# Editing an antibody Fv against the plasmid mobilization relaxosome protein MobC

Target, MobC from Eubacteriales (possibly a single domain): MSEYFRRMLTSSEVKTIPLEVLRDVQKQVRGVGRNVNQIAKLAHISGNVPREALAQLAAEQEKIEEQLERLM

Starting Fv, with heavy (HC) and light (LC) chains each numbered sequentially: VH: QVQLQESGPGLVKPSQTLSLSCTVSGGSMSNDLYLWSWIRQYPGKGLEWIGYIRLSGFTNYNPSLKSRITISQHTSENQFSLKLNSVTVADTAVYYCARLNRYSYFGYSADIWGQGTMVTVSS VL: QSVLTQPPSASGSPGQSVTISCTGTSSDVGDYNYVSWYQHHPGKAPKLIISEDDRRPSGVPDRFSGSKSGNTASLTVSGLQAEDEAEYYCSSSDRSRPVVFGGGTKLTVL

All structures and binding effects here are model predictions, and experiments might show otherwise.

## Trial 1: LC Asp53 to Ala

Changing LC Asp53 to Ala, in CDR-L2, is predicted to be deleterious. The aspartate forms a salt bridge with target Lys41, which a methyl group cannot replace. The variant cannot be placed confidently on the target, so the lost charge pair is only a likely explanation. The starting design remains the running best.

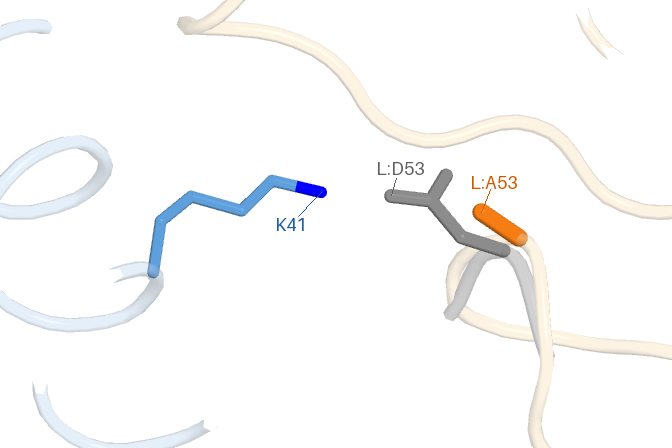
LC Asp53 to Ala near target Lys41, laid onto the earlier pose, with the old side chain gray, the new one orange and target residues blue. Each close-up shows one of several predicted models, with close polar atoms joined by dashes; the text goes by what most predictions agree on, which may be fewer bonds.

## Trial 2: LC Asp31 to Tyr

LC Asp31 to Tyr, in CDR-L1, is predicted to be neutral. The aspartate only grazes target Lys41, whereas the ring packs against it. HC Arg54 also gains packing on target Glu66, while HC Tyr105 loses it on target Arg30. These shifts bring no net benefit, and the edit is not kept.

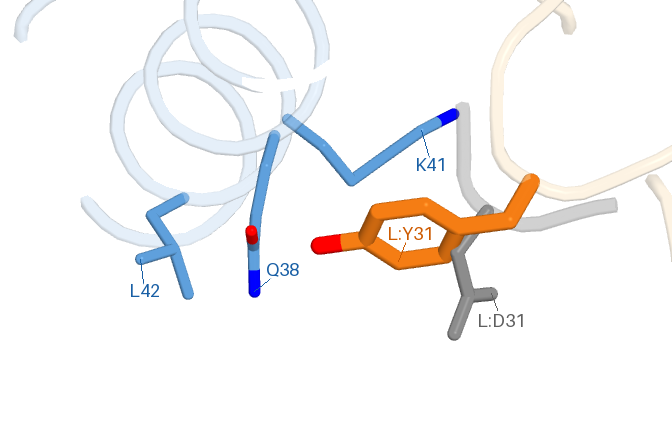
LC Asp31 to Tyr with target Gln38, Lys41 and Leu42.

## Trial 3: HC Tyr105 to Phe and HC Gly107 to Arg

With HC Tyr105 to Phe and HC Gly107 to Arg, both in CDR-H3, predicted affinity increases. Phe105 keeps the backbone hydrogen bond to target Asn37 and the packing on target Gly33 and Gln61. It gives up target Arg30 and Glu65, including the hydrogen bond to the latter, and packs on target Glu62 instead. Arg107 brushes target Asn37, where glycine had no stable contact.

Nearby, HC Phe106 gains packing and a backbone hydrogen bond with target Glu62, and HC Leu33 reaches target Gln56, although LC Tyr32 loses its bond to target Asn37. The loop may sit better as a whole, but neither edit can be credited alone. Both enter the running best.

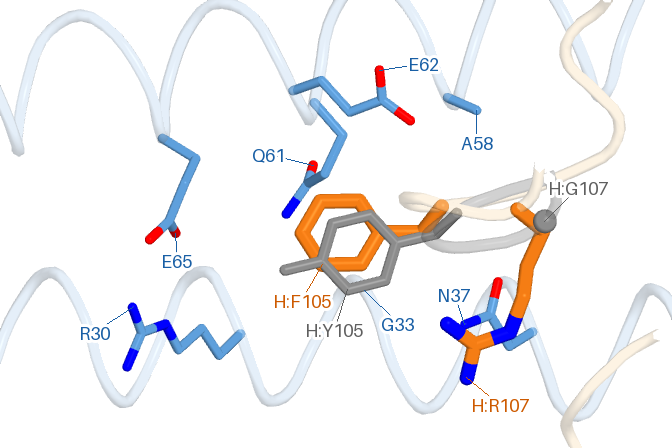
HC Tyr105 to Phe and HC Gly107 to Arg, with target residues including Gly33, Asn37, Gln61, Glu62 and Glu65.

## Trial 4: HC Arg107 to Asn and LC Arg95 to Lys

The predicted effect of HC Arg107 to Asn with LC Arg95 to Lys is negative. In the running best, Arg95 in CDR-L3 lies near target Arg30 and forms salt bridges with target Glu65 and Glu69. Lysine keeps the charge but lacks the broad guanidinium group that may help span both acids. No reliable pose emerges, and the loss of Arg107 could also be responsible. Both arginines stay.

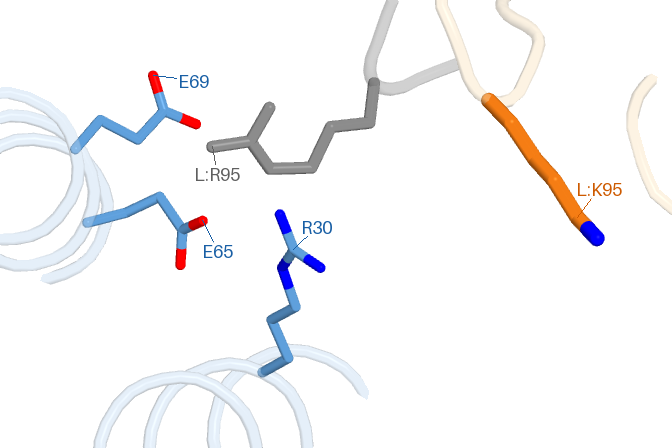
LC Arg95 to Lys, laid onto the earlier pose, with target Arg30, Glu65 and Glu69.

## Trial 5: HC Arg54 to Ile and HC Phe106 to Tyr

Predicted affinity decreases when HC Arg54 to Ile is combined with HC Phe106 to Tyr. Arg54, in CDR-H2, forms a salt bridge with target Glu66 and a hydrogen bond to the backbone of target Ala59; isoleucine makes no lasting contact. Tyr106 gains a hydrogen bond to target Glu65 but loses target Glu62, and HC Phe105 shifts toward target Val36, Leu57 and Ala58. Removing a cation from this acidic patch and disturbing CDR-H3 are both plausible costs. Neither edit is kept.

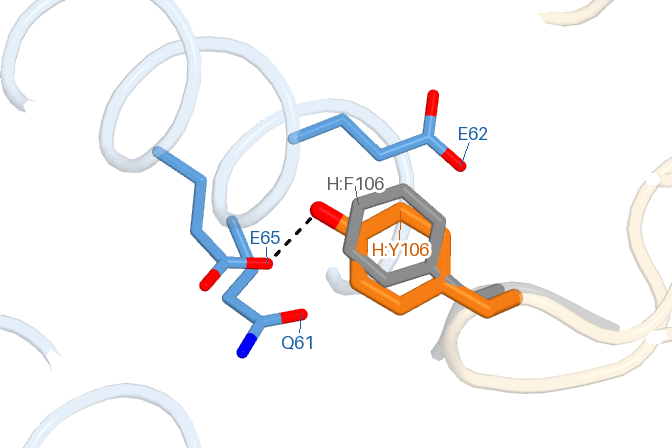
HC Phe106 to Tyr with target Gln61, Glu62 and Glu65.

## Trial 6: HC Arg107 to Tyr

HC Arg107 to Tyr has a negative predicted effect. The arginine hardly touches target Asn37, and the tyrosine has no stable contact, so the larger changes are next door. HC Phe105 and Phe106 both lose target Glu62, with Phe105 again moving toward target Val36, Leu57 and Ala58. Position 107 may act through loop shape or overall charge. Arginine is retained.

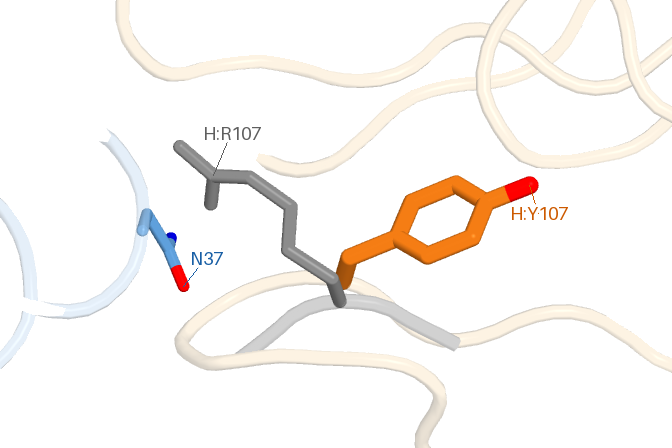
HC Arg107 to Tyr with target Asn37.

## Trial 7: HC Ser104 to Glu

HC Ser104 to Glu, in CDR-H3, is predicted to be strongly deleterious. The small serine hydrogen-bonds to target Asn37. Glutamate is longer and charged, and probably cannot fit the same space or stay solvated there, though the model finds no trustworthy pose to confirm this. Serine stays.

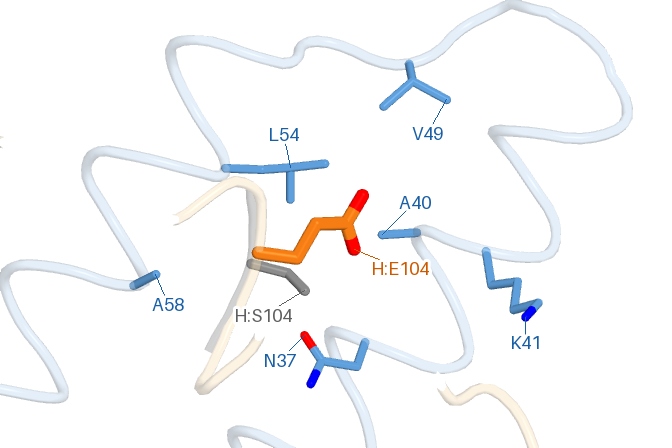
HC Ser104 to Glu with target Asn37, Ala40, Lys41, Val49, Leu54 and Ala58.

## Trial 8: HC Ser56 to Asn and LC Asp54 to Phe

Together, HC Ser56 to Asn and LC Asp54 to Phe decrease predicted affinity. In CDR-H2, Asn56 turns a marginal contact with target Glu66 into a hydrogen bond. In CDR-L2, Phe54 replaces a hydrogen bond to target His44 with packing. HC Arg54 also comes close to the like-charged target Lys63. Either that repulsion or the lost aspartate could outweigh the new bond, and the pair is dropped.

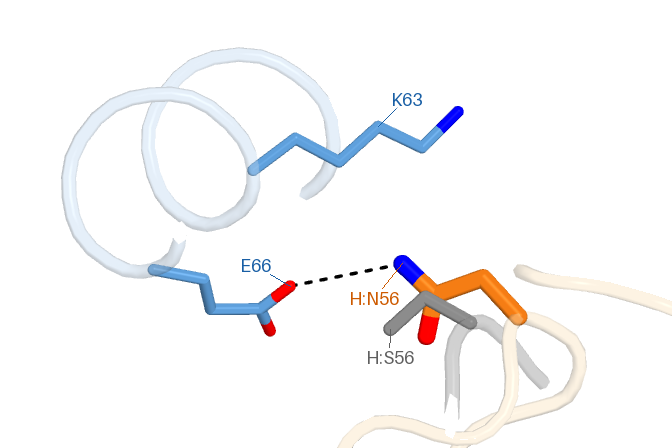
HC Ser56 to Asn with target Lys63 and Glu66.

## Trial 9: LC Asp54 to Asn

For LC Asp54 to Asn alone, the predicted effect is negative. Both residues hydrogen-bond to target His44, so the contacts do not explain the difference. Charge might: CDR-L2 faces target Lys41 and Arg51, and both Asn and the earlier Phe remove an acid from the loop. Aspartate is retained.

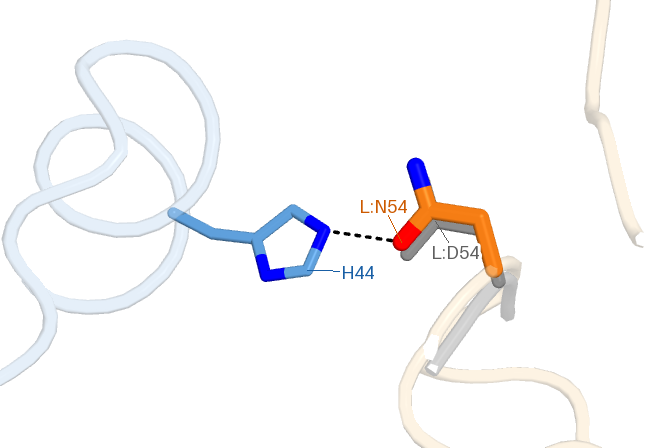
LC Asp54 to Asn with target His44.

## Trial 10: LC Asp31 to Asn and LC Glu52 to Ile

Predicted affinity decreases sharply with LC Asp31 to Asn and LC Glu52 to Ile. Glu52, in CDR-L2, forms a salt bridge with target Arg51 and a backbone hydrogen bond to target His44, while Asp31 is peripheral. The variant's binding mode is uncertain. Since position 31 tolerated tyrosine, the lost salt bridge is the likelier cause, but this trial does not isolate it. Both edits are discarded.

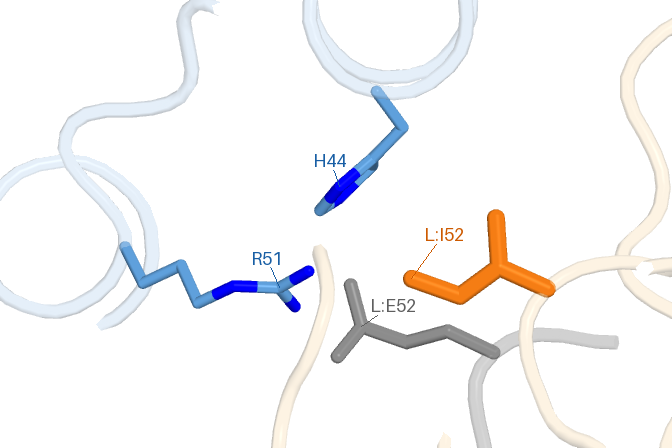
LC Glu52 to Ile with target His44 and Arg51.

## Trial 11: HC Tyr103 to Leu

HC Tyr103 to Leu, in CDR-H3, is predicted to be beneficial. Tyrosine skims target Leu54 and Ala55, and leucine skims only the former, so direct contact does not account for the gain. HC Arg102 now packs on target Ala55, and LC Tyr32 on target Asn37. Meanwhile HC Leu33 loses target Gln56, HC Phe105 loses target Glu62, and HC Phe106 loses its backbone bond to that glutamate. The smaller side chain may let the loop settle differently. Leu103 joins the running best.

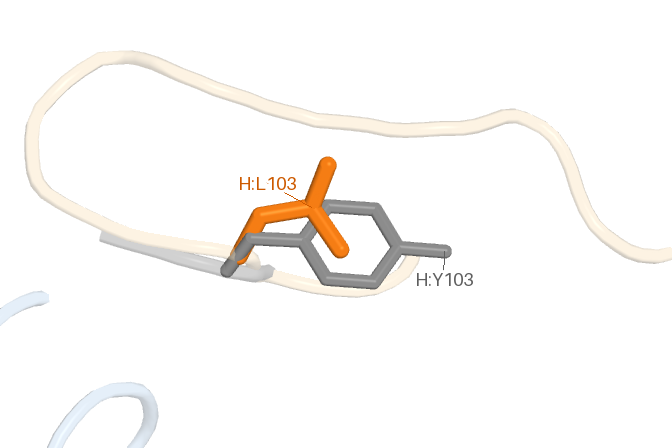
HC Tyr103 to Leu, with no target residue near enough to draw.

## Trial 12: LC Glu52 to Asp

Shortening LC Glu52 to Asp decreases predicted affinity. The salt bridge with target Arg51 survives, but the backbone hydrogen bond to target His44 does not. LC Arg55 now presses against the like-charged target Arg51, and HC Arg54 loses its bond to target Ala59. Glutamate's extra methylene seems to let the loop reach both partners, so charge alone is not enough. Glu52 stays.

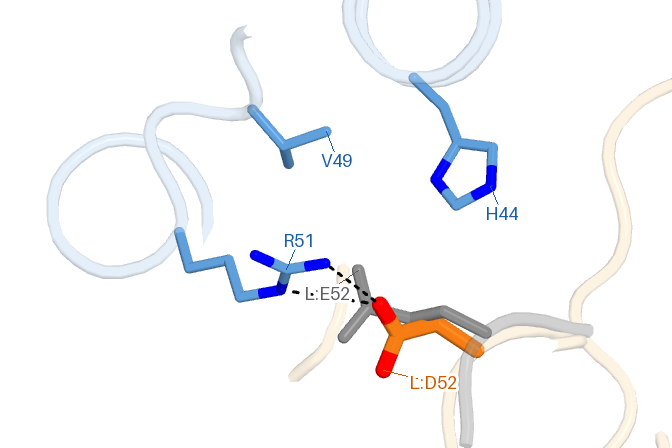
LC Glu52 to Asp with target His44, Val49 and Arg51.

## Trial 13: HC Arg54 to Tyr and HC Tyr108 to Ser

The predicted effect of HC Arg54 to Tyr with HC Tyr108 to Ser is strongly negative. In the running best, both engage target Glu62, Arg54 by a salt bridge and Tyr108, in CDR-H3, by a hydrogen bond. Arg54 also bonds to the backbone of target Ala59. Tyrosine lacks the charge and serine probably lacks the reach, but the variant has no dependable pose and the two effects cannot be separated. Neither edit is carried forward.

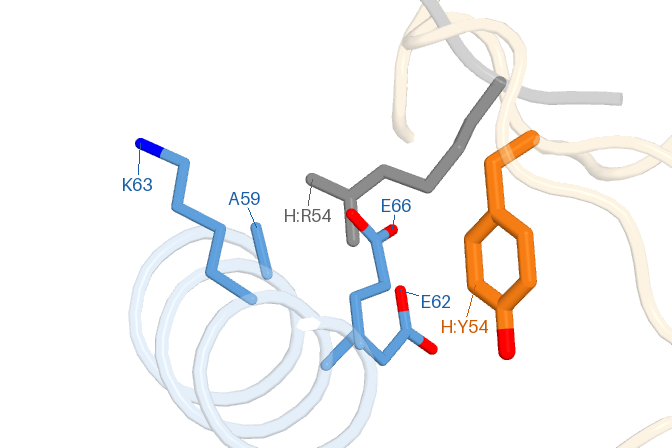
HC Arg54 to Tyr with target Ala59, Glu62, Lys63 and Glu66.

## Trial 14: HC Phe106 to His

With HC Phe106 to His, predicted affinity increases greatly. Phe106 has no stable target contact in the running best. Histidine packs on target Glu62 and Glu65, hydrogen-bonding to the first through its backbone and to the second through its side chain. A compact ring that can donate a hydrogen bond plausibly suits this acidic surface.

HC Phe105 regains target Arg30 and Glu62, and HC Leu33 packs on target Ala55. HC Ser56, HC Arg102 and LC Tyr32 give up some contact, evidently at an acceptable cost. The variant becomes the running best.

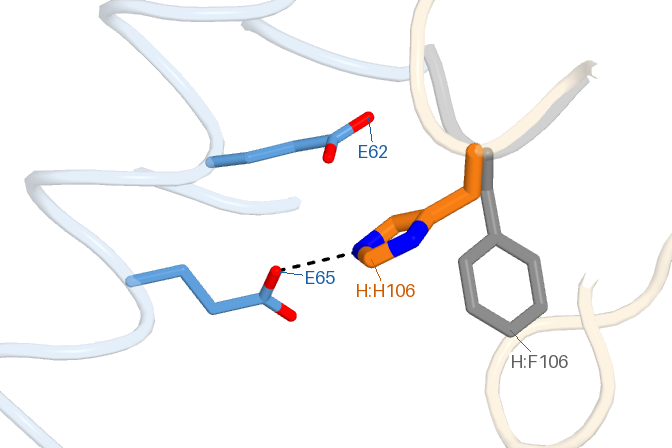
HC Phe106 to His with target Glu62 and Glu65.

## Trial 15: HC Phe58 to His and LC Arg55 to Leu

Pairing HC Phe58 to His with LC Arg55 to Leu is predicted to be deleterious. His58, in CDR-H2, packs on target Glu66 as phenylalanine does. Leu55 removes a positive charge beside target Arg51, which might be expected to help, but makes little contact itself. LC Tyr32 regains packing on target Asn37, and HC Phe105 loses target Arg30. The contacts offer no clear explanation, and neither edit is kept.

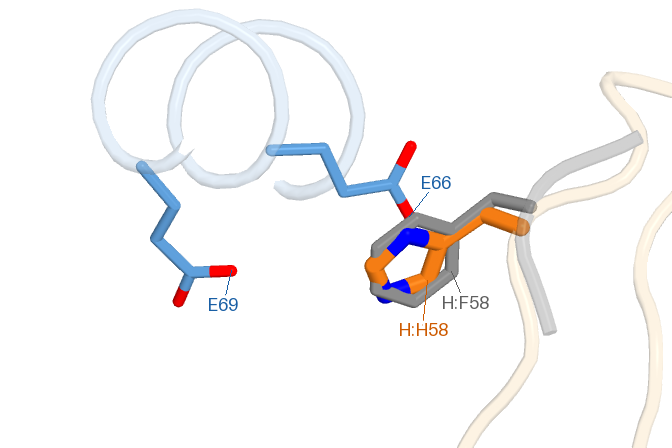
HC Phe58 to His with target Glu66 and Glu69.

## Trial 16: HC His106 to Tyr

HC His106 to Tyr has a negative predicted effect. Tyrosine still packs on both target glutamates and hydrogen-bonds to Glu65, but the backbone bond to Glu62 disappears. HC Phe105 also loses its packing on target Glu62, while HC Arg102 gains it. Histidine's advantage may lie in being both polar and short enough to keep the backbone close. It stays.

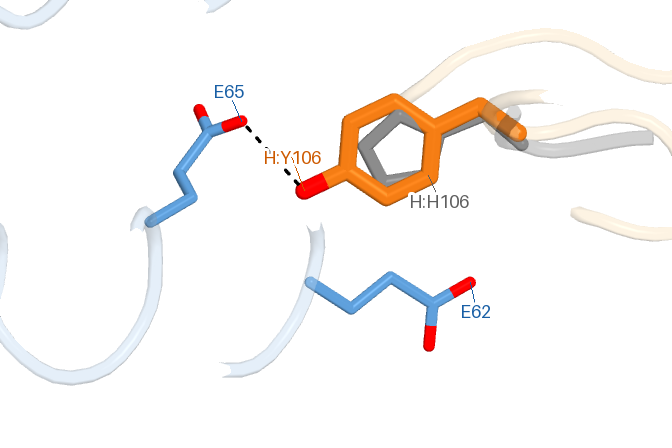
HC His106 to Tyr with target Glu62 and Glu65.

## Trial 17: LC Asp31 to Glu

Predicted affinity is essentially unchanged by LC Asp31 to Glu. The faint contact with target Lys41 vanishes, and LC Arg95 loses its salt bridge to target Glu65. As with tyrosine, this edge position appears tolerant. The running best keeps aspartate.

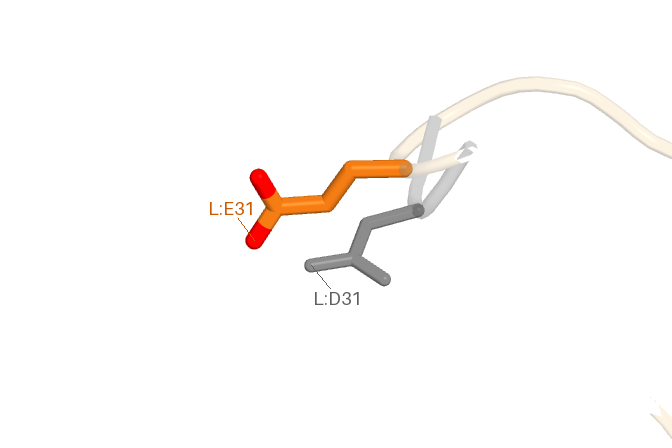
LC Asp31 to Glu, with no target residue within drawing distance.

## Trial 18: HC Arg102 to Ile

HC Arg102 to Ile, in CDR-H3, is predicted to be neutral. Arginine lies across target Ala55, Ala58 and Ala59 and forms a salt bridge with target Glu62; isoleucine keeps only Ala59. HC Leu33 also loses target Ala55, and LC Arg95 its bridge to target Glu65. The contacts do not explain this tolerance, though target Glu62 has other partners that may compensate. The edit is not adopted.

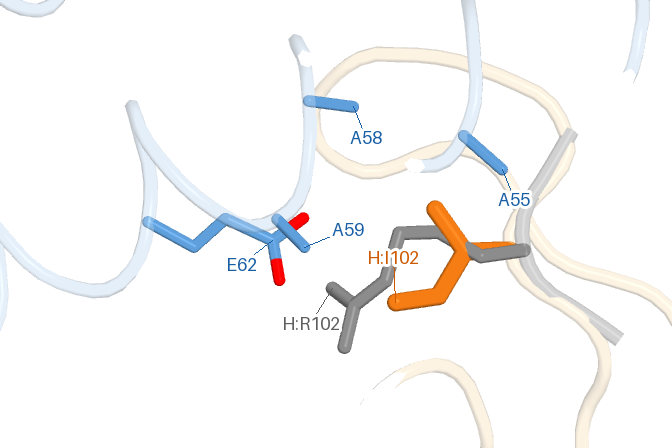
HC Arg102 to Ile with target Ala55, Ala58, Ala59 and Glu62.

## The final design

The best design is that of trial 14, carrying HC Tyr103 to Leu, Tyr105 to Phe, Phe106 to His and Gly107 to Arg, all in CDR-H3. Its interface is modelled with confidence, and its predicted affinity is much higher than at the start.

Final sequences: VH: QVQLQESGPGLVKPSQTLSLSCTVSGGSMSNDLYLWSWIRQYPGKGLEWIGYIRLSGFTNYNPSLKSRITISQHTSENQFSLKLNSVTVADTAVYYCARLNRLSFHRYSADIWGQGTMVTVSS VL: QSVLTQPPSASGSPGQSVTISCTGTSSDVGDYNYVSWYQHHPGKAPKLIISEDDRRPSGVPDRFSGSKSGNTASLTVSGLQAEDEAEYYCSSSDRSRPVVFGGGTKLTVL

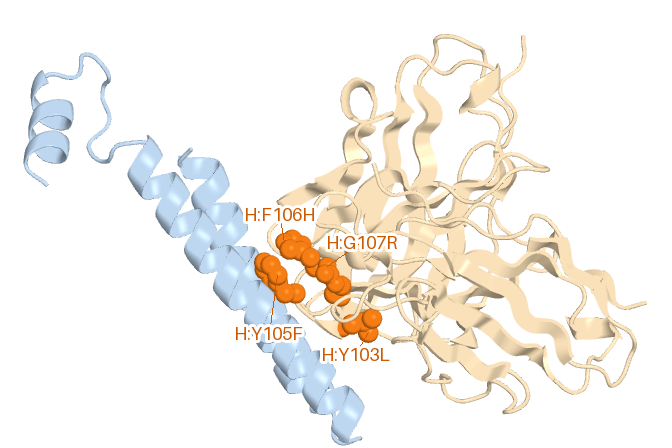
The final complex, with the target pale blue, the binder pale orange and the side chains that differ from the start as orange spheres.

## What the predictions favor against MobC

The site is helical and has two oppositely charged regions. At target Glu62, Glu65, Glu66 and Glu69, the predictions favor hydrogen-bond donors and cations. HC His106 is the best-supported choice, beating both Phe and Tyr. HC Arg54, HC Tyr108 and LC Arg95 also serve this patch, although they were changed only in pairs.

At target Lys41, His44 and Arg51, the predictions favor an acidic CDR-L2, with LC Glu52, Asp53 and Asp54. Between the regions, they favor small HC Ser104 at target Asn37, beside a ring at HC 105 that packs on target Gly33 and Gln61. HC Leu103 and Arg107 are each preferred to tyrosine despite making little contact. LC 31 and HC 102 tolerate the single edits tried.

The edits to avoid are those that neutralize the CDR-L2 acids, shorten LC Glu52 or put a long acid at HC 104. An added hydrogen bond or packing contact is not by itself a sign of higher predicted affinity, so the neighbouring residues need checking after every edit.